# A helical minibinder on a tetratricopeptide repeat surface

The surface covered by the binder was a run of neighboring helices on a tetratricopeptide repeat-containing protein from Staphylococcaceae. It offered nonpolar patches rich in leucine, interspersed with amide side chains, histidines and charged groups. The binder was a 68-residue miniprotein that lay against it with its second and third helices.

Target sequence: MSLPYEDALKNGRQEEALKQIFNSIEEEPEVEVHYINGGNLLHTLGRDEEAEQFLQKAIDLNSQSTSAFYSLANIYYNHERYEEAIRLYLIAYTRNEKDADLNFMLAMSHINTQQPKAALQFFEVAHQEKPDDLDICFQYGLLCCQLSLFDPAEKLLTKVVDRTPHADAQYNLGLLKLVRDDDKVQASEHFKQAIDVQKDHHLAHHALKKISE

Starting binder: MDEELLREFAEAVRSGDRRRVKRVAFAMAIAFQRQPKRMSEEERERYAEFLMDALFADEDDAERWRRR

Computed backbone of the complex, before any changes:
């Protein structure tokens, strides 16, 4: 069974999709999926107050909608309301424990509420499910650095810089070489790579200046 | 800013363990990279300099941190 607005959504015709979603709601006001799709599209368009109302309506229609809770949690996360986001993500989590994106958002939310150790378990699952997602590799690698798990951190961050130019990953690999290995030569090479990727990388410039003293 | 990290840094300095100071400084550097952009440019510069001093700590630097 296809939704009337599915083609417009798939092809990025956002205003057309929104009009078709509104028409679907008018015809079928008790179908929660229309409010989920409408809420997600409204959020993409930056209309977050309306998106929240749509997603809350979806939850009112189906209190077991993991998709609606996840989408609403993302809105709270993007407004830096991390504790509220965690509560909503955890409701979605009870039925979707292996979803890579959900685990990633739970990990990031725990980092943003100063709970880095709790974030480890969520990053582990996110990485297992999407091992080539470089955003997961980068954030998981940073957390490993923060917790002094330097060998896993190096592996994760090296995968990032091997696949894409990434100034912050290069900078943190430089710090890793400095802290784990006392290797100013390799650290300098990474700091220079960070600057090569991003000429105004303030922290990498600072680090190179300090090494030259 | 992060009260737990500041406590851990003070403990590392008191221990005299240069490697522990560097590990805690690295954790502080990551927290700094994640900061909201509310710090003034001057405040960011001063804190970045502090973190670099800690990351390059040696015997003389450990003595300096104890006096502060």
């Amino acid at each position: 069974m296809s939704l009337p607005y599915e083609d417009a959504l798939k092809n990025g015709r956002q205003e057309e999709a929104l009009k078709q979603i509104f028409n679907s709601i008018e015809e079928e006001p008790e179908v929660e999926v229309h409010y989920i799709n409408g809420g997600n599209l409204l959020h993409t368009l930056g209309r977050d107050e309306e998106a929240e109302q749509f997603l809350q309506k979806a939850i009112d229609l189906n209190s077991q909608s993991t998709s609606a809770f996840y989408s609403l949690a993302n809105i709270y996360y993007n407004h830096e309301r991390y504790e509220e986001a965690i509560r909503l993500y955890l409701i979605a989590y009870t039925r979707n424990e292996k979803d890579a994106d959900l685990n990633f958002m739970l990990a990031m939310s725990h980092i943003n509420t100063q709970q880095p150790k709790a974030a480890l378990q969520f990053f582990e699952v996110a990485h297992q499910e999407k091992p080539d997602d470089l955003d997961i590799c980068f954030q998981y690698g940073l957390l490993c650095c923060q917790l002094s798990l330097f060998d896993p951190a190096e592996k994760l961050l090296t995968k990032v810089v091997d696949r894409t130019p990434h100034a912050d990953a290069q900078y943190n690999l430089g710090l890793l070489k400095l802290v784990r290995d006392d290797d100013k030569v390799q650290a300098s090479e990474h700091f220079k790579q960070a600057i090569d990727v991003q000429k105004d990388h303030h922290l990498a410039h600072h680090a190179l200046k300090k090494i030259s003293e | 800013m992060d009260e737990e990290l500041l406590r851990e840094f003070a403990e590392a300095v008191r221990s005299g363990d240069r490697r522990r100071v560097k590990r805690v400084a690295f954790a502080m550097a990551i927290a700094f990279q994640r900061q909201p952009k509310r710090m003034s440019e001057e405040e960011r510069e001063r804190y970045a300099e502090f973190l670099m001093d800690a990351l390059f700590a040696d015997e003389d630097d450990a003595e300096r941190w104890r006096r502060r």

All structures and binding effects described here were predicted by computation, not measured.

From the binder's helix 2, Phe26 rested among the target's Cys145, Phe150, Leu175, Leu176 and Val179, with Ile30 packed nearby. Binder Gln33 and Arg34 hydrogen-bonded to target Asn172 and Gln146, respectively, and Lys22 paired with target Asp182. Helix 3 covered the region around the target's His206 and Lys210. Each round made one mutation in the template, meaning the best design up to that point.

## The end of helix 3

Round 1 changed the binder's phenylalanine 56 to arginine, and predicted affinity stayed about the same. The ring had lain against the target's Leu178, Lys184, Lys210 and Ile211. Arginine kept only the packing with Ile211 and brought a positive charge near both lysines. New links from binder Lys22 to the backbone of target Leu178, and from binder Glu49 to target Lys210, may have offset that repulsion. The starting design remained the template.

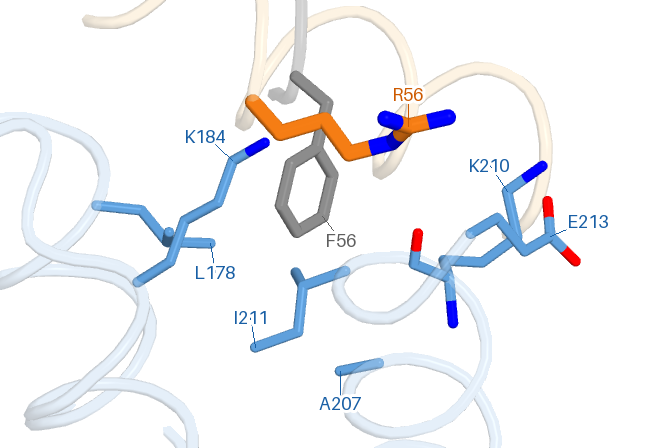
Phenylalanine 56 (gray) to arginine (orange), with target residues including Leu178, Lys184, Lys210 and Ile211 in blue. Each close-up shows one of several predicted models, with close polar atoms joined by dashes; the discussion ignores those that don't recur across predictions.

Round 2 changed phenylalanine 56 to leucine, which was superior by the score. Leucine packed against target Leu178 and Lys210, and a compact, uncharged side chain plausibly suited this lysine-flanked patch. Other contacts shifted too, so the gain need not have been local. Binder Lys22 again bonded to the Leu178 backbone, Glu49 replaced Glu45 as the hydrogen-bond partner of target His206, and binder Phe32 left target Leu203. Leu56 was carried forward.

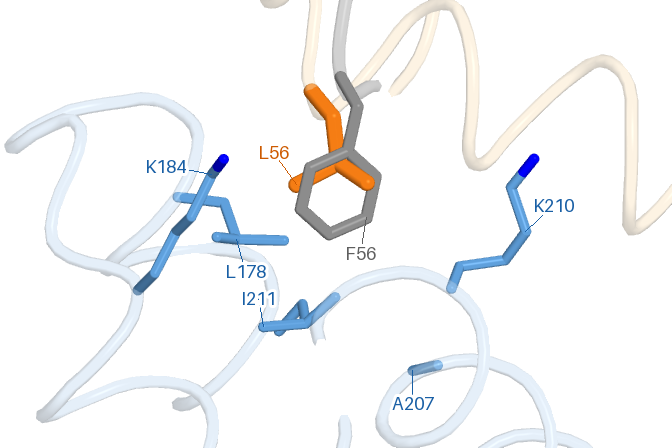
Phenylalanine 56 to leucine, beside target Leu178, Lys184, Lys210 and Ile211.

## The acidic side of helix 3 and the flanking loops

In round 3, glutamate 49 to aspartate left predicted affinity essentially unchanged. The shorter acid kept the hydrogen bond to target His206 and both the packing and salt bridge with Lys210. It no longer sat near the target's negative Glu213, but that relief brought no evident benefit, and Glu49 stayed.

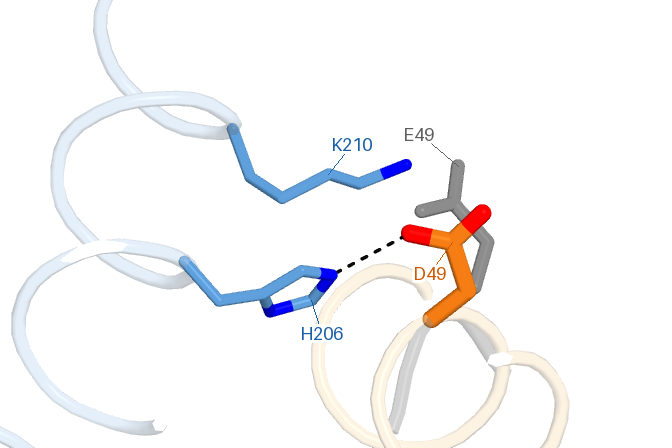
Glutamate 49 to aspartate, with target His206 and Lys210.

Round 4, lysine 37 to alanine, was level with the template by the score. Neither side chain at this loop position made lasting contact with the target, so there was apparently little to lose or gain. The mutation was not kept.

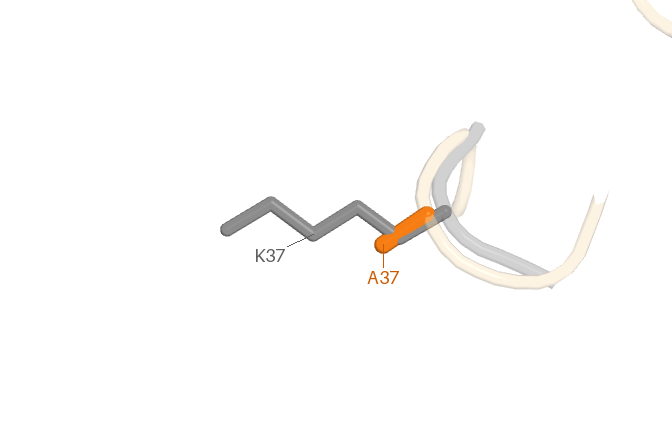
Lysine 37 to alanine, with no target residue near enough to draw.

Round 5 changed aspartate 53 to glutamate, and predicted affinity held steady. Both acids formed a salt bridge with target Lys210, whose long, flexible side chain could probably adjust to either length. The template retained Asp53.

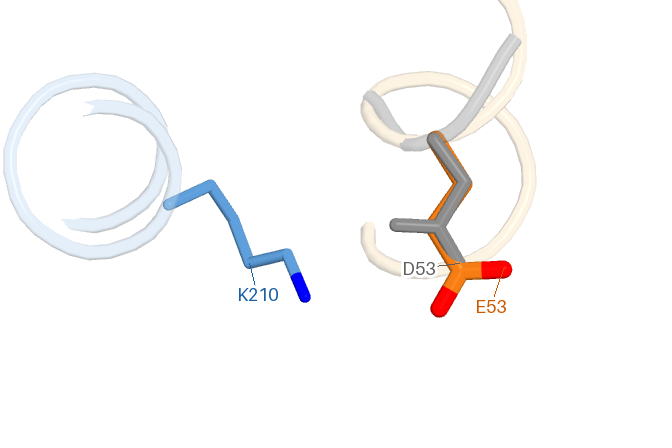
Aspartate 53 to glutamate, next to target Lys210.

In round 6, aspartate 58 to threonine increased predicted affinity. Neither residue held a stable contact with the target from this loop, so direct contacts did not explain the result. Elsewhere, binder Arg19 gained a salt bridge to target Asp182, though that alone did not establish a cause. Removing a negative charge or altering the loop's preferred shape may have acted indirectly. Thr58 joined Leu56 in the template.

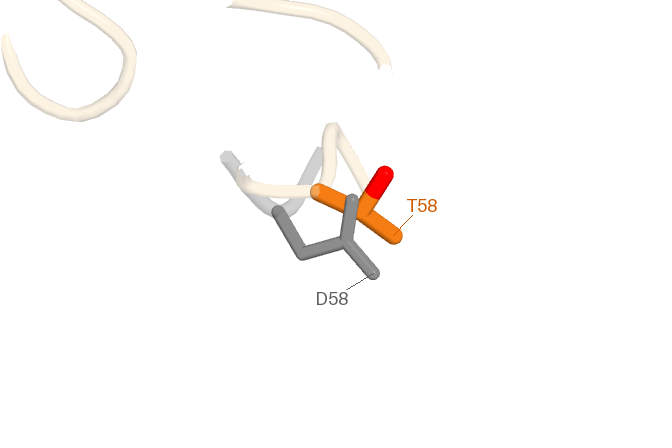
Aspartate 58 to threonine, with no target residue close enough to show.

## Charge pairs at the target's Asp182 and Lys210

Round 7 changed lysine 22 to alanine, and predicted affinity decreased sharply. The lysine had used its whole length: its hydrocarbon stem lay on target Val179, while its amino group paired with Asp182 and hydrogen-bonded to the backbone of Leu178. Alanine preserved only the Val179 contact.

The losses spread along helix 2, as binder Arg18 and Arg19 both parted from Asp182 and Arg23 left target Phe150. New contacts from binder Gln33 to target Asp168 and from Ala48 to target His206 did not compensate. Lys22 therefore seemed to hold this end of the helix in place, and it remained in the template.

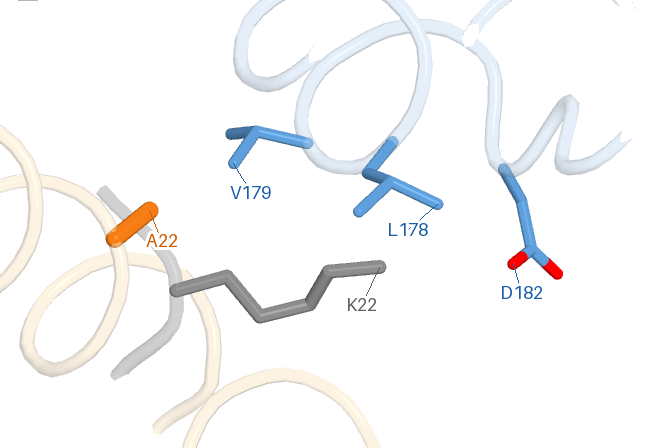
Lysine 22 to alanine, with target Leu178, Val179 and Asp182.

Round 8 repeated glutamate 49 to aspartate, now on the template carrying Thr58, and the two designs were comparable by the score. Aspartate still bonded to target His206 and paired with Lys210, although this time it did not pack against the lysine. That packing appeared to matter little, and the mutation was again set aside.

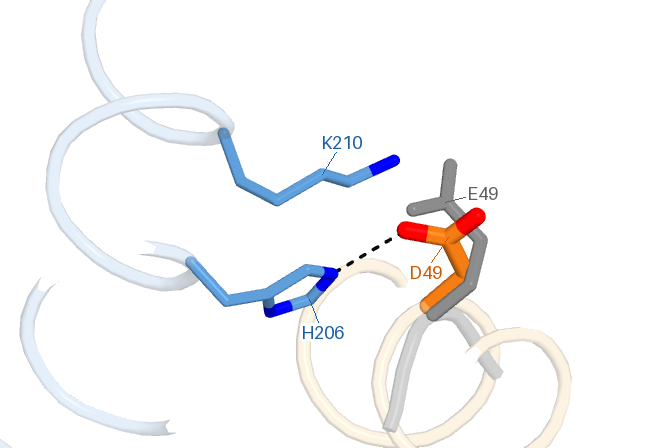
Glutamate 49 to aspartate, alongside target His206 and Lys210.

In round 9, arginine 19 to tyrosine made no appreciable difference to predicted affinity. A hydrogen bond to target Asp182 took the place of the salt bridge. With binder Lys22 and Arg18 already paired with that carboxylate, another positive charge may have been redundant. Arg19 stayed.

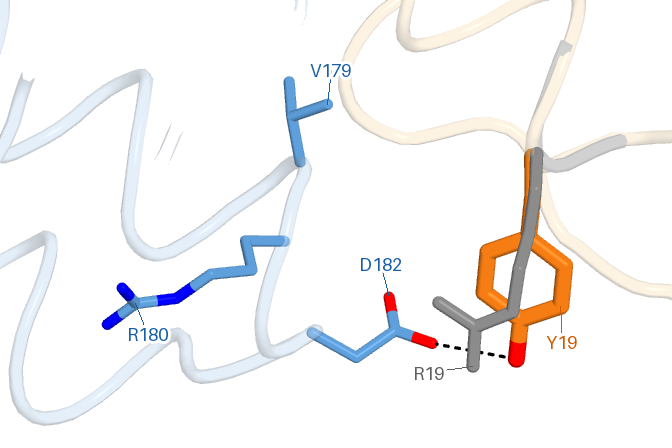
Arginine 19 to tyrosine, near target Val179, Arg180 and Asp182.

## The amino terminus and the nonpolar center

Round 10, aspartate 2 to glutamate, was neither superior nor inferior by the score. The aspartate had only grazed target Gln114, and glutamate found no consistent partner despite its longer reach. This end of the binder seemed peripheral to the interface, and Asp2 was retained.

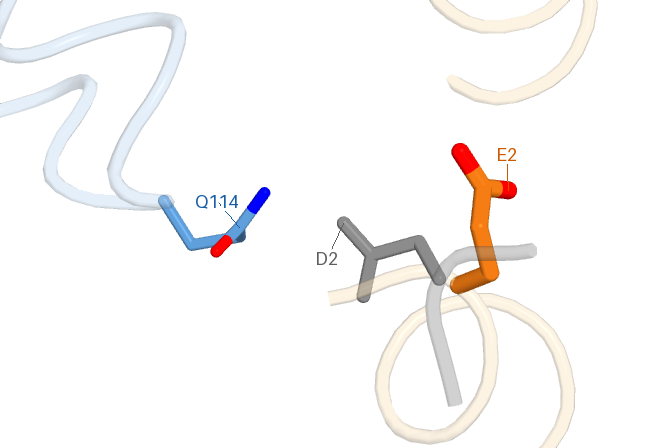
Aspartate 2 to glutamate, with target Gln114.

Round 11 changed phenylalanine 26 to leucine, leaving predicted affinity much as it was. Leucine lost touch with target Leu176 but still met Cys145, Phe150, Leu175 and Val179. The patch apparently accepted a sizable nonpolar group whether or not it was aromatic. Thus the same substitution that had helped at position 56 was merely tolerated here, and Phe26 stayed.

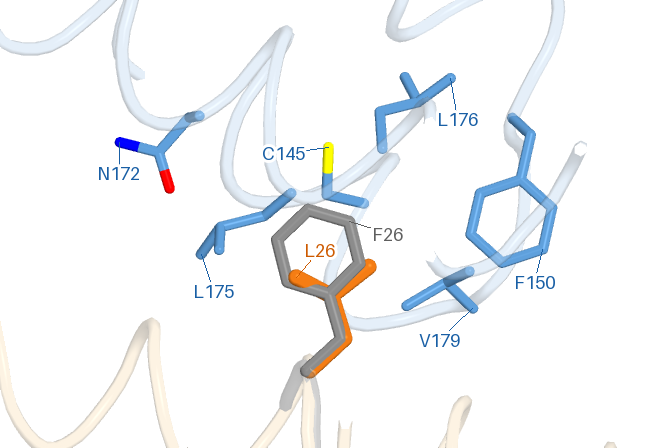
Phenylalanine 26 to leucine, among target Cys145, Phe150, Leu175, Leu176 and Val179.

## Around the target's His206, Phe150 and Asp182

In round 12, alanine 48 to leucine roughly matched the template by the score. Alanine had scarcely reached target Leu203 and His206, whereas leucine packed against both. Binder Gln33 also gained contact with Leu203, and Glu45 bonded to target His202, but binder Leu56 lost the contact it now had with target Ile211. Gains at one part of helix 3 may have been balanced by a loss at another. Leu48 was not adopted.

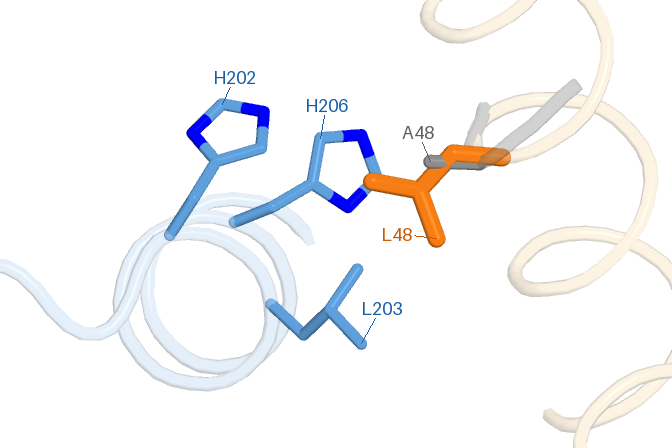
Alanine 48 to leucine, beside target His202, Leu203 and His206.

Round 13 changed glutamate 49 to arginine, and predicted affinity was largely unaffected. Reversing the charge removed the salt bridge to target Lys210 and the hydrogen bond to His206, leaving arginine resting against the histidine. It also ended the like-charge encounter with target Glu213. These effects may have canceled, especially as binder Asp53 still paired with Lys210. The template kept Glu49.

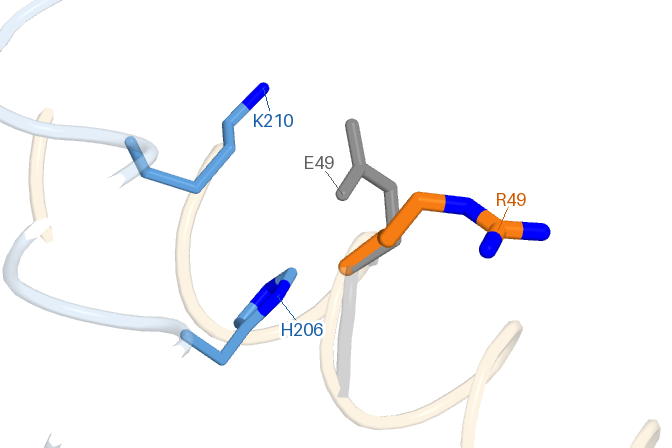
Glutamate 49 to arginine, with target His206 and Lys210.

Round 14, arginine 23 to isoleucine, came out about even by the score and was not carried forward. Isoleucine lay against target Phe150, as arginine had. Binder Arg19 lost its salt bridge to target Asp182 without an evident penalty, another sign that this pair was dispensable.

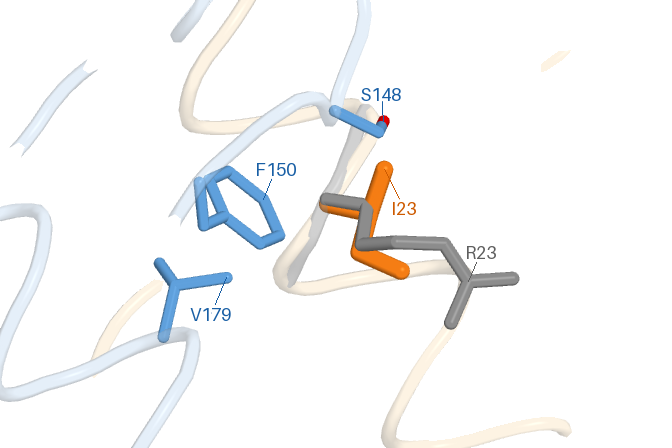
Arginine 23 to isoleucine, near target Ser148, Phe150 and Val179.

In round 15, arginine 23 to methionine produced no clear shift in predicted affinity. Methionine also rested on target Phe150. Since charged, branched and flexible nonpolar side chains all served, the ring probably needed only some hydrocarbon surface to lie against. Arg23 remained.

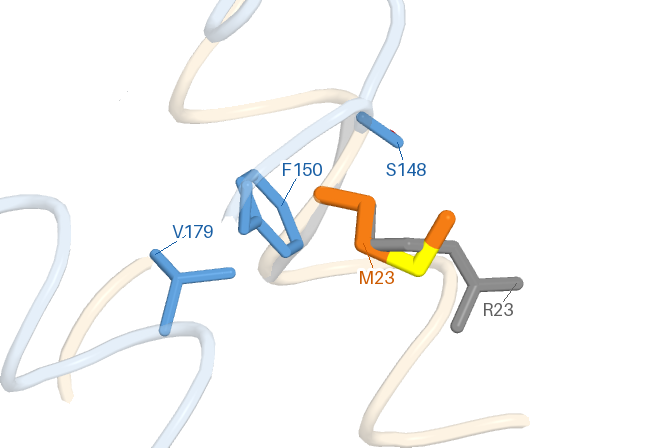
Arginine 23 to methionine, with target Ser148, Phe150 and Val179.

Round 16 changed arginine 19 to leucine, which was on a par with the template by the score. Leucine could offer target Asp182 neither a charge nor a side-chain hydrogen bond, and it only brushed that residue. This made the Arg19 salt bridge an unlikely sole explanation for the gain in round 6. The template was left as it was.

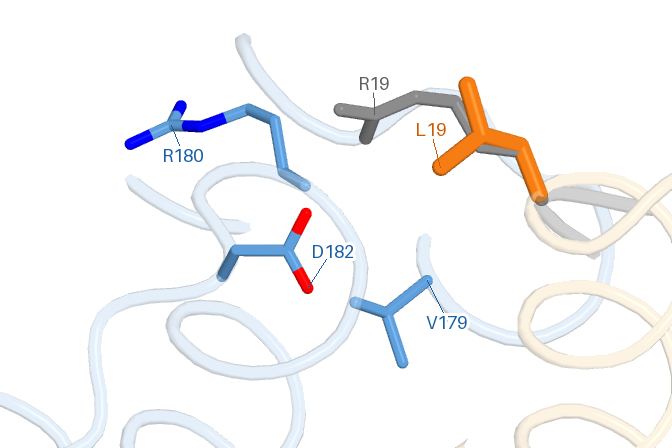
Arginine 19 to leucine, beside target Val179, Arg180 and Asp182.

In round 17, glutamate 49 to leucine left predicted affinity about where it had been. Leucine packed against target His206 and Lys210 without the polar bonds of glutamate. Packing also shifted elsewhere: binder Gln33, Glu45 and Asp53 gained contacts, while Ile30 left target Leu142 and Met52 left target His206. Position 49 had now accepted acidic, basic and nonpolar residues, suggesting that its polar bonds brought little net benefit. Glu49 was kept.

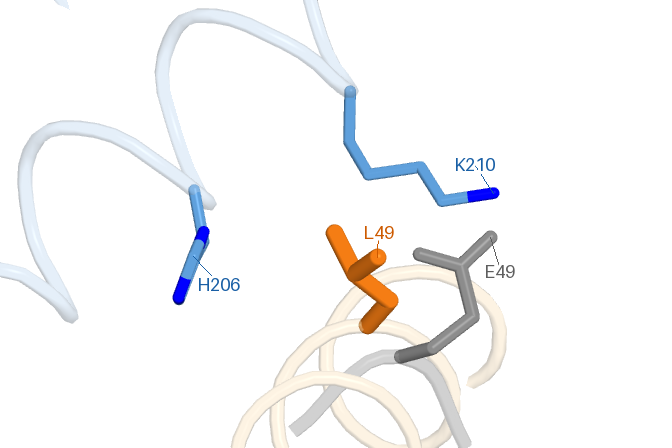
Glutamate 49 to leucine, with target His206 and Lys210.

## The whole interface

The best design was the template from round 6, carrying phenylalanine 56 to leucine and aspartate 58 to threonine. It was far superior to the starting design by the score, and its interface was modelled with confidence.

Final binder: MDEELLREFAEAVRSGDRRRVKRVAFAMAIAFQRQPKRMSEEERERYAEFLMDALLATEDDAERWRRR

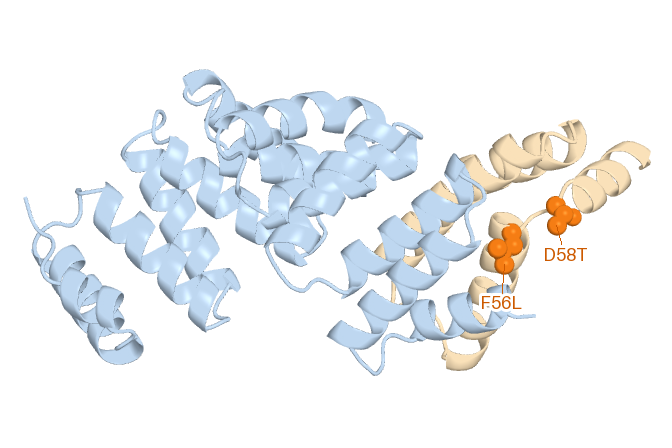
The final complex, with the target pale blue, the binder pale orange and the changed side chains, Leu56 and Thr58, as orange spheres.

On helix 2, the predictions favored a lysine at position 22, able to reach the target's Asp182, Val179 and Leu178 backbone together. Trimming it to alanine was the clearest thing to avoid. Position 26 filled the central nonpolar patch about equally well as phenylalanine or leucine. Binder Ile30, Gln33 and Arg34 extended the interface, as did Met52 on helix 3, but their preferences went untested.

On helix 3, the predictions favored leucine at position 56 over phenylalanine or arginine, and accepted either acid at 53 opposite target Lys210. In the following loop they preferred threonine to aspartate at 58, for reasons the contacts left open. Binder positions 19, 23 and 49 tolerated varied chemistry, and extra bulk at 48 brought no predicted gain, so adding a contact was not by itself enough to improve a design.